# Fitting a nanobody to an arginine-rich face of Jg22431

The surface covered by this nanobody was a largely helical face of the Jg22431 protein from Pararge aegeria aegeria, with many arginines set among aromatic and aliphatic side chains. All structures and binding effects described here were predicted by computation, not measured.

Target sequence: MNMSKTKIMSNAHVPRHPIIVGNSALEIVDEYIYLGHTIQLGRSNFEKEVNRRIQLGWAAFGKLRDIFSSKIPQCLKTKVFEQCVLPVMTYGSETWSLTMGLIRRLRVTQRAMERAMLGVSLRDQIRNEEIRRRTRVTDIAQRVAKLKWQWAGHIARRTDGRWGLKVLEWRPRTGKRSVGRPQTRWTDDIRRVAGSRWRQAAQDRALWNSLQKTYVQQWTSIG

Starting nanobody: EVQLVESGGGLVQPGGSLRLSCTTSTSILDYYVMGWYRQAPGKQRELVASIAPGGYTDYADSMKGRFTISRDNARNTVFLEMNNLTTEDTAVYYCNANSLDDYDRYYSYWGQGTQVTVSS

A model of the two together, with the target as the first chain:
């Protein structure tokens, strides 16, 4: 085992102490970097990262304001949004414990951006369905869910060391939220679709791909 | 149910300034697009400014440079700073919360309004 590169993360509300494995002390940190992503234990600071991603999304949108307000065809504005704004808002989202509250915050933000892109105001009282029809931008809830499902499959197929999977399945101490379903593990929503043997299901790529639609639908609008 | 309470209106001389506040009954600023609207006598209600989750602001063209919308999530409060006021800014100013959520059938809430009067 490569002890020099192994880190074990703890709940942010728990005092940090080294953990001894063999003759080596492992460093305990508030977060864990796995496959280039930061994973938060304890979930209390998740709101700060979501807020930051929303702010960065608006900054990216603002830099492109002249493009969105120009006379180019809507399909090109849509592509610019999908390539330059959506990825900023959803960066690292595959590591997030999804809740309906988080999905709502992202969705509200995207609907406001789409209205800004179309040059319409809240006073116009144009329904979200019509805004979506005009912009045809990929739904951010769908994108986030899809990213997580695909990343879960990637993680489950790795056989090296298993530290990433153990960290992701580690249960935080008991906590309850007043909004949305409590999330005790990063994998709980994945297990609801693929079952307790979701890691085995992920080995069959065709099966995993076929389950993606079901997983995404639990986070998006009916249909 | 979300309740919105405006304050800070009053009588001011032309060229003066006012700061309006809108306090929400629950913590909603991360989930709603907040807006200030105004309605002058005999006119339709018009958007003045809005602020989205994440802090992005938008202003009606006639308000740019004179009015500033801001928020304080810790206090559940949205502000409208109004400078260089003229008699044409005389109106009732209303706070609004719009969820823009695809599933929220109660997607718009309004405060009672606060009167701003600009006169010598």
């Amino acid at each position: 085992m490569n002890m020099s590169k192994t880190k074990i993360m703890s709940n942010a509300h728990v005092p940090r102490h080294p953990i001894i494995v063999g003759n080596s002390a492992l460093e305990i940190v508030d977060e864990y970097i796995y496959l280039g992503h930061t994973i938060q234990l304890g979930r209390s600071n998740f709101e700060k990262e979501v807020n930051r991603r929303i702010q960065l999304g608006w900054a990216a949108f603002g830099k492109l304001r002249d493009i969105f307000s120009s006379k180019i065809p809507q399909c090109l504005k849509t592509k610019v949004f999908e390539q330059c704004v959506l990825p900023v808002m959803t960066y690292g989202s595959e590591t997030w414990s999804l809740t309906m509250g988080l999905i709502r915050r992202l969705r509200v933000t995207q609907r406001a951006m789409e209205r800004a892109m179309l040059g319409v105001s809240l006073r116009d009282q144009i329904r979200n369905e019509e805004i979506r029809r005009r912009t045809r931008v990929t739904d951010i809830a769908q994108r986030v869910a899809k990213l997580k499902w695909q990343w879960a499959g990637h993680i489950a197929r790795r056989t090296d060391g298993r530290w990433g999977l153990k960290v992701l399945e580690w249960r935080p101490r008991t906590g309850k939220r007043s909004v949305g379903r409590p999330q005790t593990r990063w994998t709980d929503d994945i297990r609801r679709v693929a079952g307790s043997r979701w890691r085995q299901a992920a080995q069959d790529r065709a099966l995993w791909n076929s389950l993606q639609k079901t997983y995404v639908q639990q986070w998006t609008s009916i249909g | 149910e979300v309740q919105l309470v405006e304050s800070g209106g009053g009588l001011v001389q032309p060229g003066g300034s006012l700061r309006l506040s809108c306090t929400t009954s629950t913590s909603i600023l991360d989930y709603y697009v907040m807006g200030w609207y105004r309605q002058a006598p005999g006119k339709q209600r018009e958007l003045v400014a809005s602020i989205a989750p994440g802090g992005y602001t938008d202003y009606a063209d006639s308000m740019k440079g004179r009015f500033t919308i801001s928020r304080d999530n810790a206090r559940n409060t949205v502000f409208l700073e109004m400078n260089n006021l003229t008699t044409e800014d005389t109106a009732v100013y209303y706070c609004n919360a719009n969820s823009l959520d695809d599933y929220d059938r109660y997607y718009s809430y309004w405060g009672q309004g606060t009167q701003v009067t600009v006169s010598s």

Numbering ran sequentially along each chain, without an antibody scheme. Each variant made swaps in the reference, the best binder so far, and was compared with it.

## The far end of CDR3

The first swap, p.Tyr107Pro, replaced a tyrosine that had no persistent target contact. It was computed to be favorable and became the reference. Proline made no lasting contact either, but binder Tyr106 now rested on target Arg104, and binder Asp101 left that arginine for a backbone hydrogen bond to target Asn128. Proline may have acted indirectly, by restricting the loop's shape.

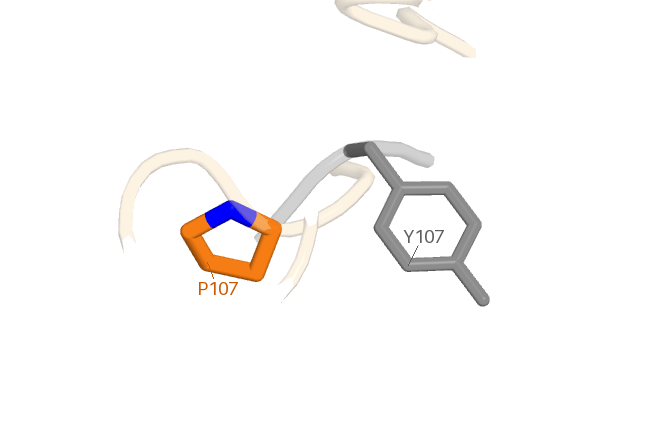
The p.Tyr107Pro site, with the old side chain gray and the new orange; target residues, blue in other close-ups, were too distant to draw. These views use one predicted model apiece and draw its polar contacts as dashes; some don't hold up in repeat predictions, and the text doesn't count them.

Next door, p.Tyr106Arg exchanged the ring lying against target Arg104. This was computed to be unfavorable. The new arginine found no stable partner, and its positive charge probably suited this basic neighborhood poorly.

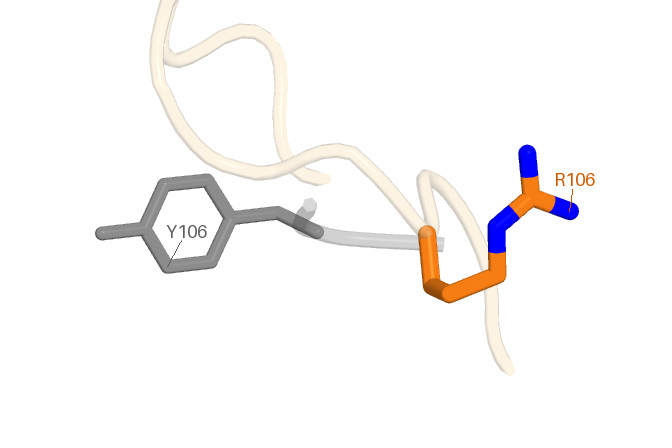
The p.Tyr106Arg swap, with the old binder superimposed on the new pose and no target residue within drawing range.

## Around target Trp58, Arg105 and Leu122

One variant combined p.Asp30Ser, p.Ser50Gly and p.Tyr56Asn, whose original residues respectively leaned on target Arg105, grazed Leu122 and covered Trp58. It was computed to be strongly unfavorable. No reliable pose emerged, so contacts could not explain the result, although losing aromatic packing may have contributed.

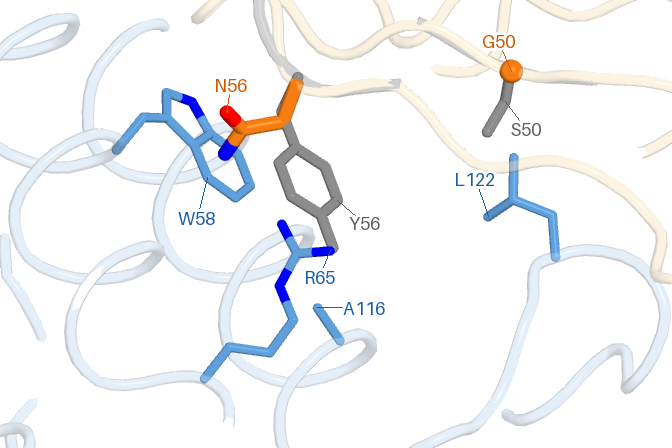
The p.Tyr56Asn and p.Ser50Gly swaps, overlaid on the earlier pose beside target Trp58, Arg65, Ala116 and Leu122.

Binder Tyr31 lay against target Gly101, Arg104 and Arg105; binder Asn98 brushed target Leu122; and the binder's own Arg105 skimmed target Ile222 and Gly223. Changing them through p.Tyr31Thr, p.Asn98Ile and p.Arg105Ala was computed to be highly unfavorable. Threonine kept both arginines, isoleucine met Leu122, and alanine held no contact. Binder Pro53 and Tyr106 lost their packing on target Val108 and Arg104, perhaps outweighing salt bridges gained elsewhere.

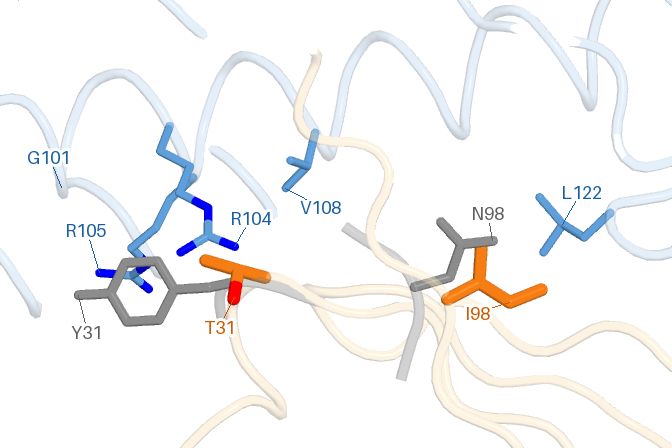
The p.Tyr31Thr and p.Asn98Ile swaps with target Gly101, Arg104, Arg105, Val108 and Leu122.

The pair p.Ser50Ala and p.Leu100Tyr altered the serine bordering target Leu122 and a CDR3 leucine nestled among target Arg111, Ala112, Arg115 and Leu122. The computed effect was very unfavorable. Both new residues packed against Leu122, and tyrosine hydrogen-bonded to its backbone, but Arg111 and Ala112 were no longer engaged. The ring may have fitted the leucine's niche badly.

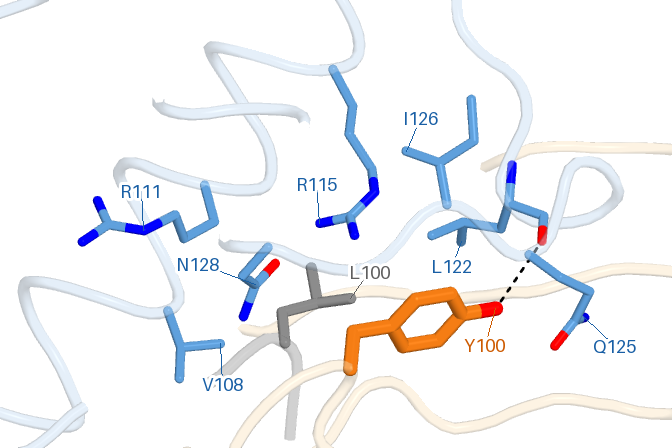
The p.Leu100Tyr swap among target Arg111, Arg115, Leu122 and Asn128.

On its own, p.Arg105Lys changed the binder arginine at the fringe of target Ile222 and Gly223. It was computed to be neutral and was not retained. Lysine had no consistent contact, suggesting that one peripheral positive charge served about as well as another.

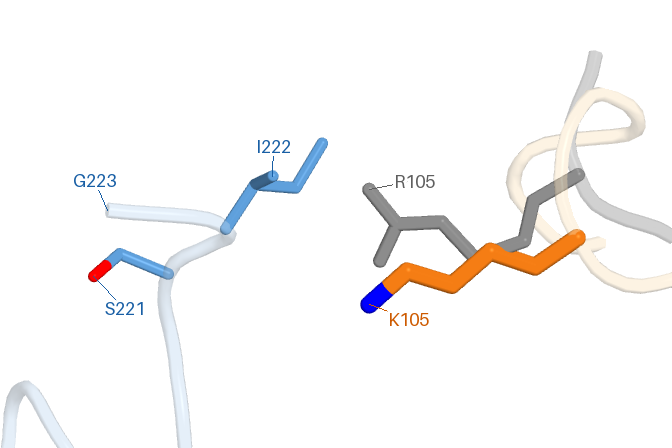
The p.Arg105Lys swap near target Ser221, Ile222 and Gly223.

With p.Tyr31Leu and p.Leu100Glu, the tyrosine on target Gly101, Arg104 and Arg105 changed alongside the leucine on target Ala112 and Leu122. Together they were computed to be markedly unfavorable. Binder Leu31 kept the arginine contacts, while glutamate formed a salt bridge with target Arg115 but gave up Ala112 and Leu122. Charge pairing may not have repaid the lost nonpolar packing.

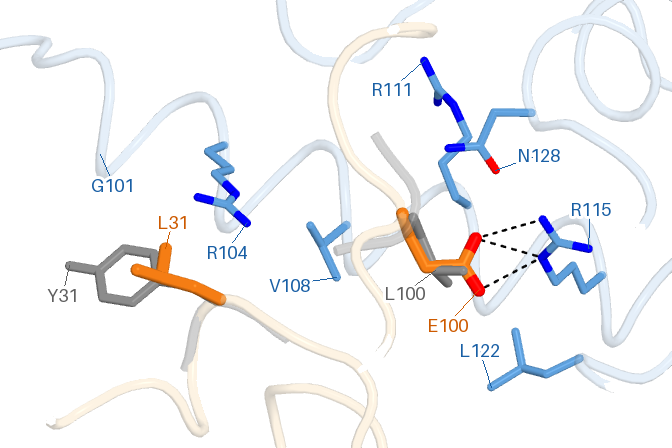
The p.Leu100Glu and p.Tyr31Leu swaps with target Gly101, Arg104, Arg111, Arg115 and Leu122.

Another variant joined p.Tyr31Ser, p.Tyr56Trp and p.Asn98Ser, replacing that same CDR1 tyrosine, the CDR2 ring on target Trp58, and the asparagine grazing target Leu122. Computed to be favorable, all three swaps entered the reference. Tryptophan spread across target Trp58, Phe61 and Gly62; binder Ser31 made a backbone hydrogen bond to target Arg104; and binder Ser98 remained marginal. The broader aromatic surface was a plausible contributor, though no variant isolated it.

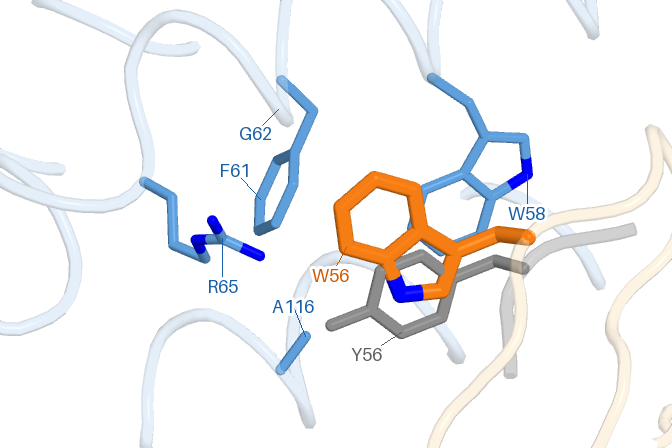
The p.Tyr56Trp swap facing target Trp58, Phe61, Gly62, Arg65 and Ala116.

## The target's arginine-rich helix

The swaps p.Gly54Glu, p.Ser99Pro and p.Asp102Asn came together. Glycine had lightly touched target Ile54, Gln55 and Trp58, serine had skirted target Arg104 and Val108, and aspartate had formed salt bridges with target Arg107 and Arg111. The combination was computed to be severely unfavorable. Without a trustworthy pose, lost charge and restricted backbone freedom remained only possible explanations.

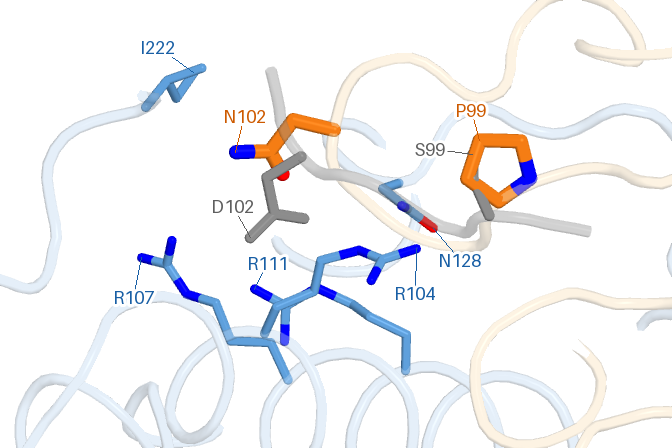
The p.Asp102Asn and p.Ser99Pro swaps with target Arg104, Arg107, Arg111 and Asn128.

In p.Ser31Asp with p.Arg105Met, the outgoing serine had a backbone hydrogen bond to target Arg104, and the outgoing arginine sat near the like-charged target Arg107. This variant was computed to be favorable and took over as the reference. Aspartate paired with target Arg105, methionine settled against target Ile222, and binder Asp101 and Asp104 gained salt bridges to target Arg104 and Arg127. Both swaps made the binder more negative, which likely suited this positive surface.

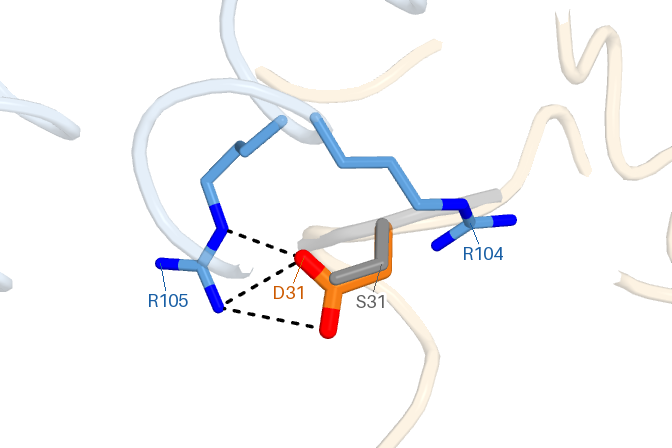
The p.Ser31Asp swap beside target Arg104 and Arg105.

Then p.Asp31Glu lengthened the acid paired with target Arg105, while p.Leu100Gly removed the side chain on target Ala112 and Leu122. A strongly unfavorable effect was computed. The pose shifted, glutamate bridged to target Arg104 instead, and glycine made only glancing contacts, suggesting that the leucine had helped seat the loop.

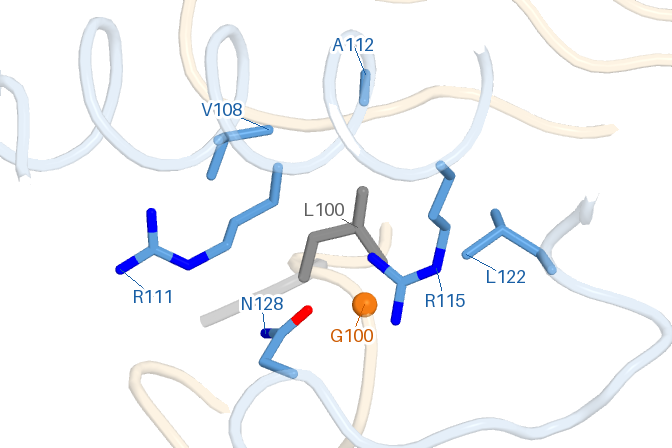
The p.Leu100Gly swap amid target Val108, Arg111, Ala112, Arg115, Leu122 and Asn128.

## The target's loops and neighboring helices

Binder Tyr103 hydrogen-bonded to the backbone of target Thr220 and rested on Ile222, while binder Ser50 still bordered target Leu122. Their replacement by p.Tyr103Arg and p.Ser50Asn was computed to be very unfavorable. Asparagine stayed peripheral; arginine kept Ile222 but lost the hydrogen bond and approached target Arg107. Repulsion may have contributed, as binder Asp102 also lost its salt bridge to that residue.

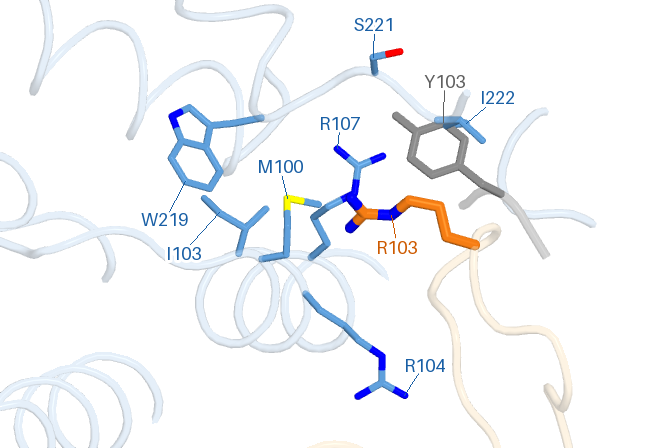
The p.Tyr103Arg swap near target Arg104, Arg107, Trp219 and Ile222.

Within CDR3, p.Leu100His and p.Asp104Glu changed the leucine on target Ala112 and Leu122 and the aspartate paired with target Arg127. They were computed to be highly unfavorable. Histidine hydrogen-bonded to target Arg115 but abandoned the nonpolar contacts, and glutamate found no regular partner. Either loss could have mattered.

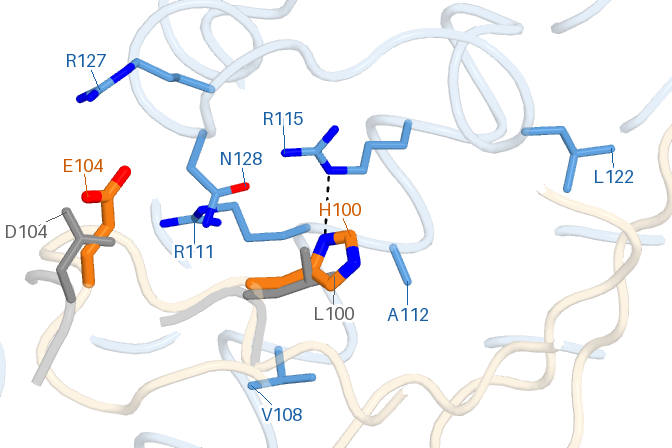
The p.Leu100His and p.Asp104Glu swaps with target Ala112, Arg115, Leu122 and Arg127.

The set p.Ser50Gly, p.Ser98Ala and p.Tyr103Gln replaced the serines flanking target Leu122 and the tyrosine at target Thr220 and Ile222. Its computed effect was sharply unfavorable. Glycine and alanine made little or no contact, while glutamine retained Ile222 without the Thr220 bond. Salt bridges to target Arg107 and Arg127 also disappeared, hinting at a disturbed CDR3.

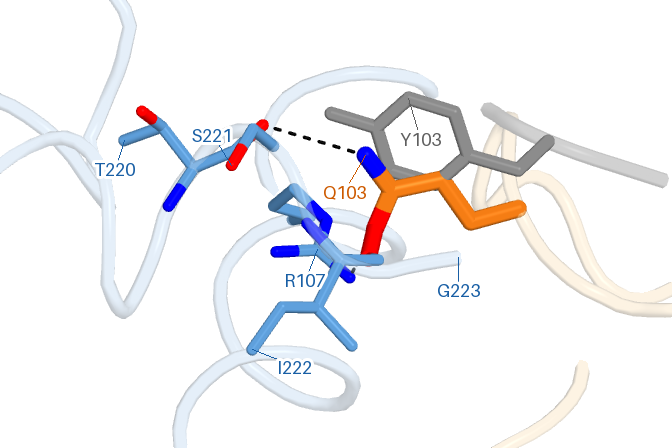
The p.Tyr103Gln swap alongside target Arg107, Thr220, Ser221 and Ile222.

Across the three CDRs, p.Asp30Asn, p.Trp56Tyr and p.Tyr106Arg changed an aspartate touching target Asn51 and Arg105, the tryptophan on the target's Trp58 patch, and the tyrosine on target Arg104. The variant was computed to be strongly unfavorable. Asparagine lost the Asn51 hydrogen bond; tyrosine bonded to target Arg65 but relinquished Phe61 and Gly62; and arginine pressed against the like-charged Arg104. Repulsion was plausible, given the earlier result for p.Tyr106Arg alone, but the other swaps may have added to the cost.

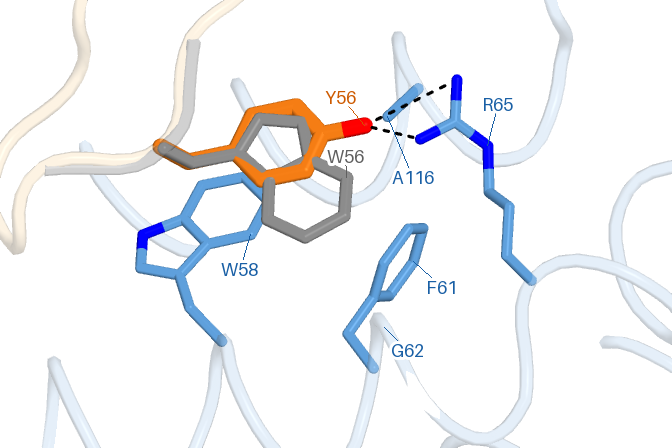
The p.Trp56Tyr swap opposite target Trp58, Phe61, Gly62, Arg65 and Ala116.

## The whole interface

The best design carried p.Tyr31Asp, p.Tyr56Trp, p.Asn98Ser, p.Arg105Met and p.Tyr107Pro. It was computed to be far more favorable than the start, with a confidently predicted interface.

Final nanobody: EVQLVESGGGLVQPGGSLRLSCTTSTSILDDYVMGWYRQAPGKQRELVASIAPGGWTDYADSMKGRFTISRDNARNTVFLEMNNLTTEDTAVYYCNASSLDDYDMYPSYWGQGTQVTVSS

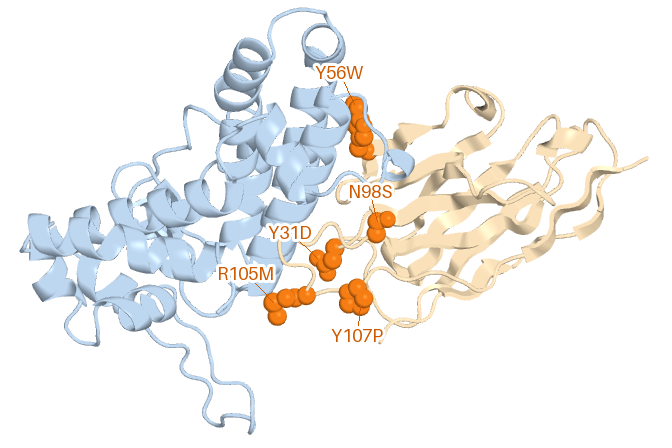
The final complex, with the target pale blue, the binder pale orange and side chains differing from the start as orange spheres.

The predictions favored nonpolar packing surrounded by acids. On the binder, that meant a broad aromatic at 56 for target Trp58, Phe61 and Gly62, leucine at 100 for target Ala112 and Leu122, and aspartates at 31, 101, 102 and 104 facing the target's arginines. The preferred CDR3 also held tyrosines at 103 and 106, uncharged methionine at 105 and proline at 107.

The predictions disfavored arginine at binder position 103 or 106, and every variant that replaced binder Asp30, Ser50, Leu100 or Tyr103, although those four changed only alongside other swaps. Overall, they favored complementing the target's positive charge while leaving the nonpolar contacts intact.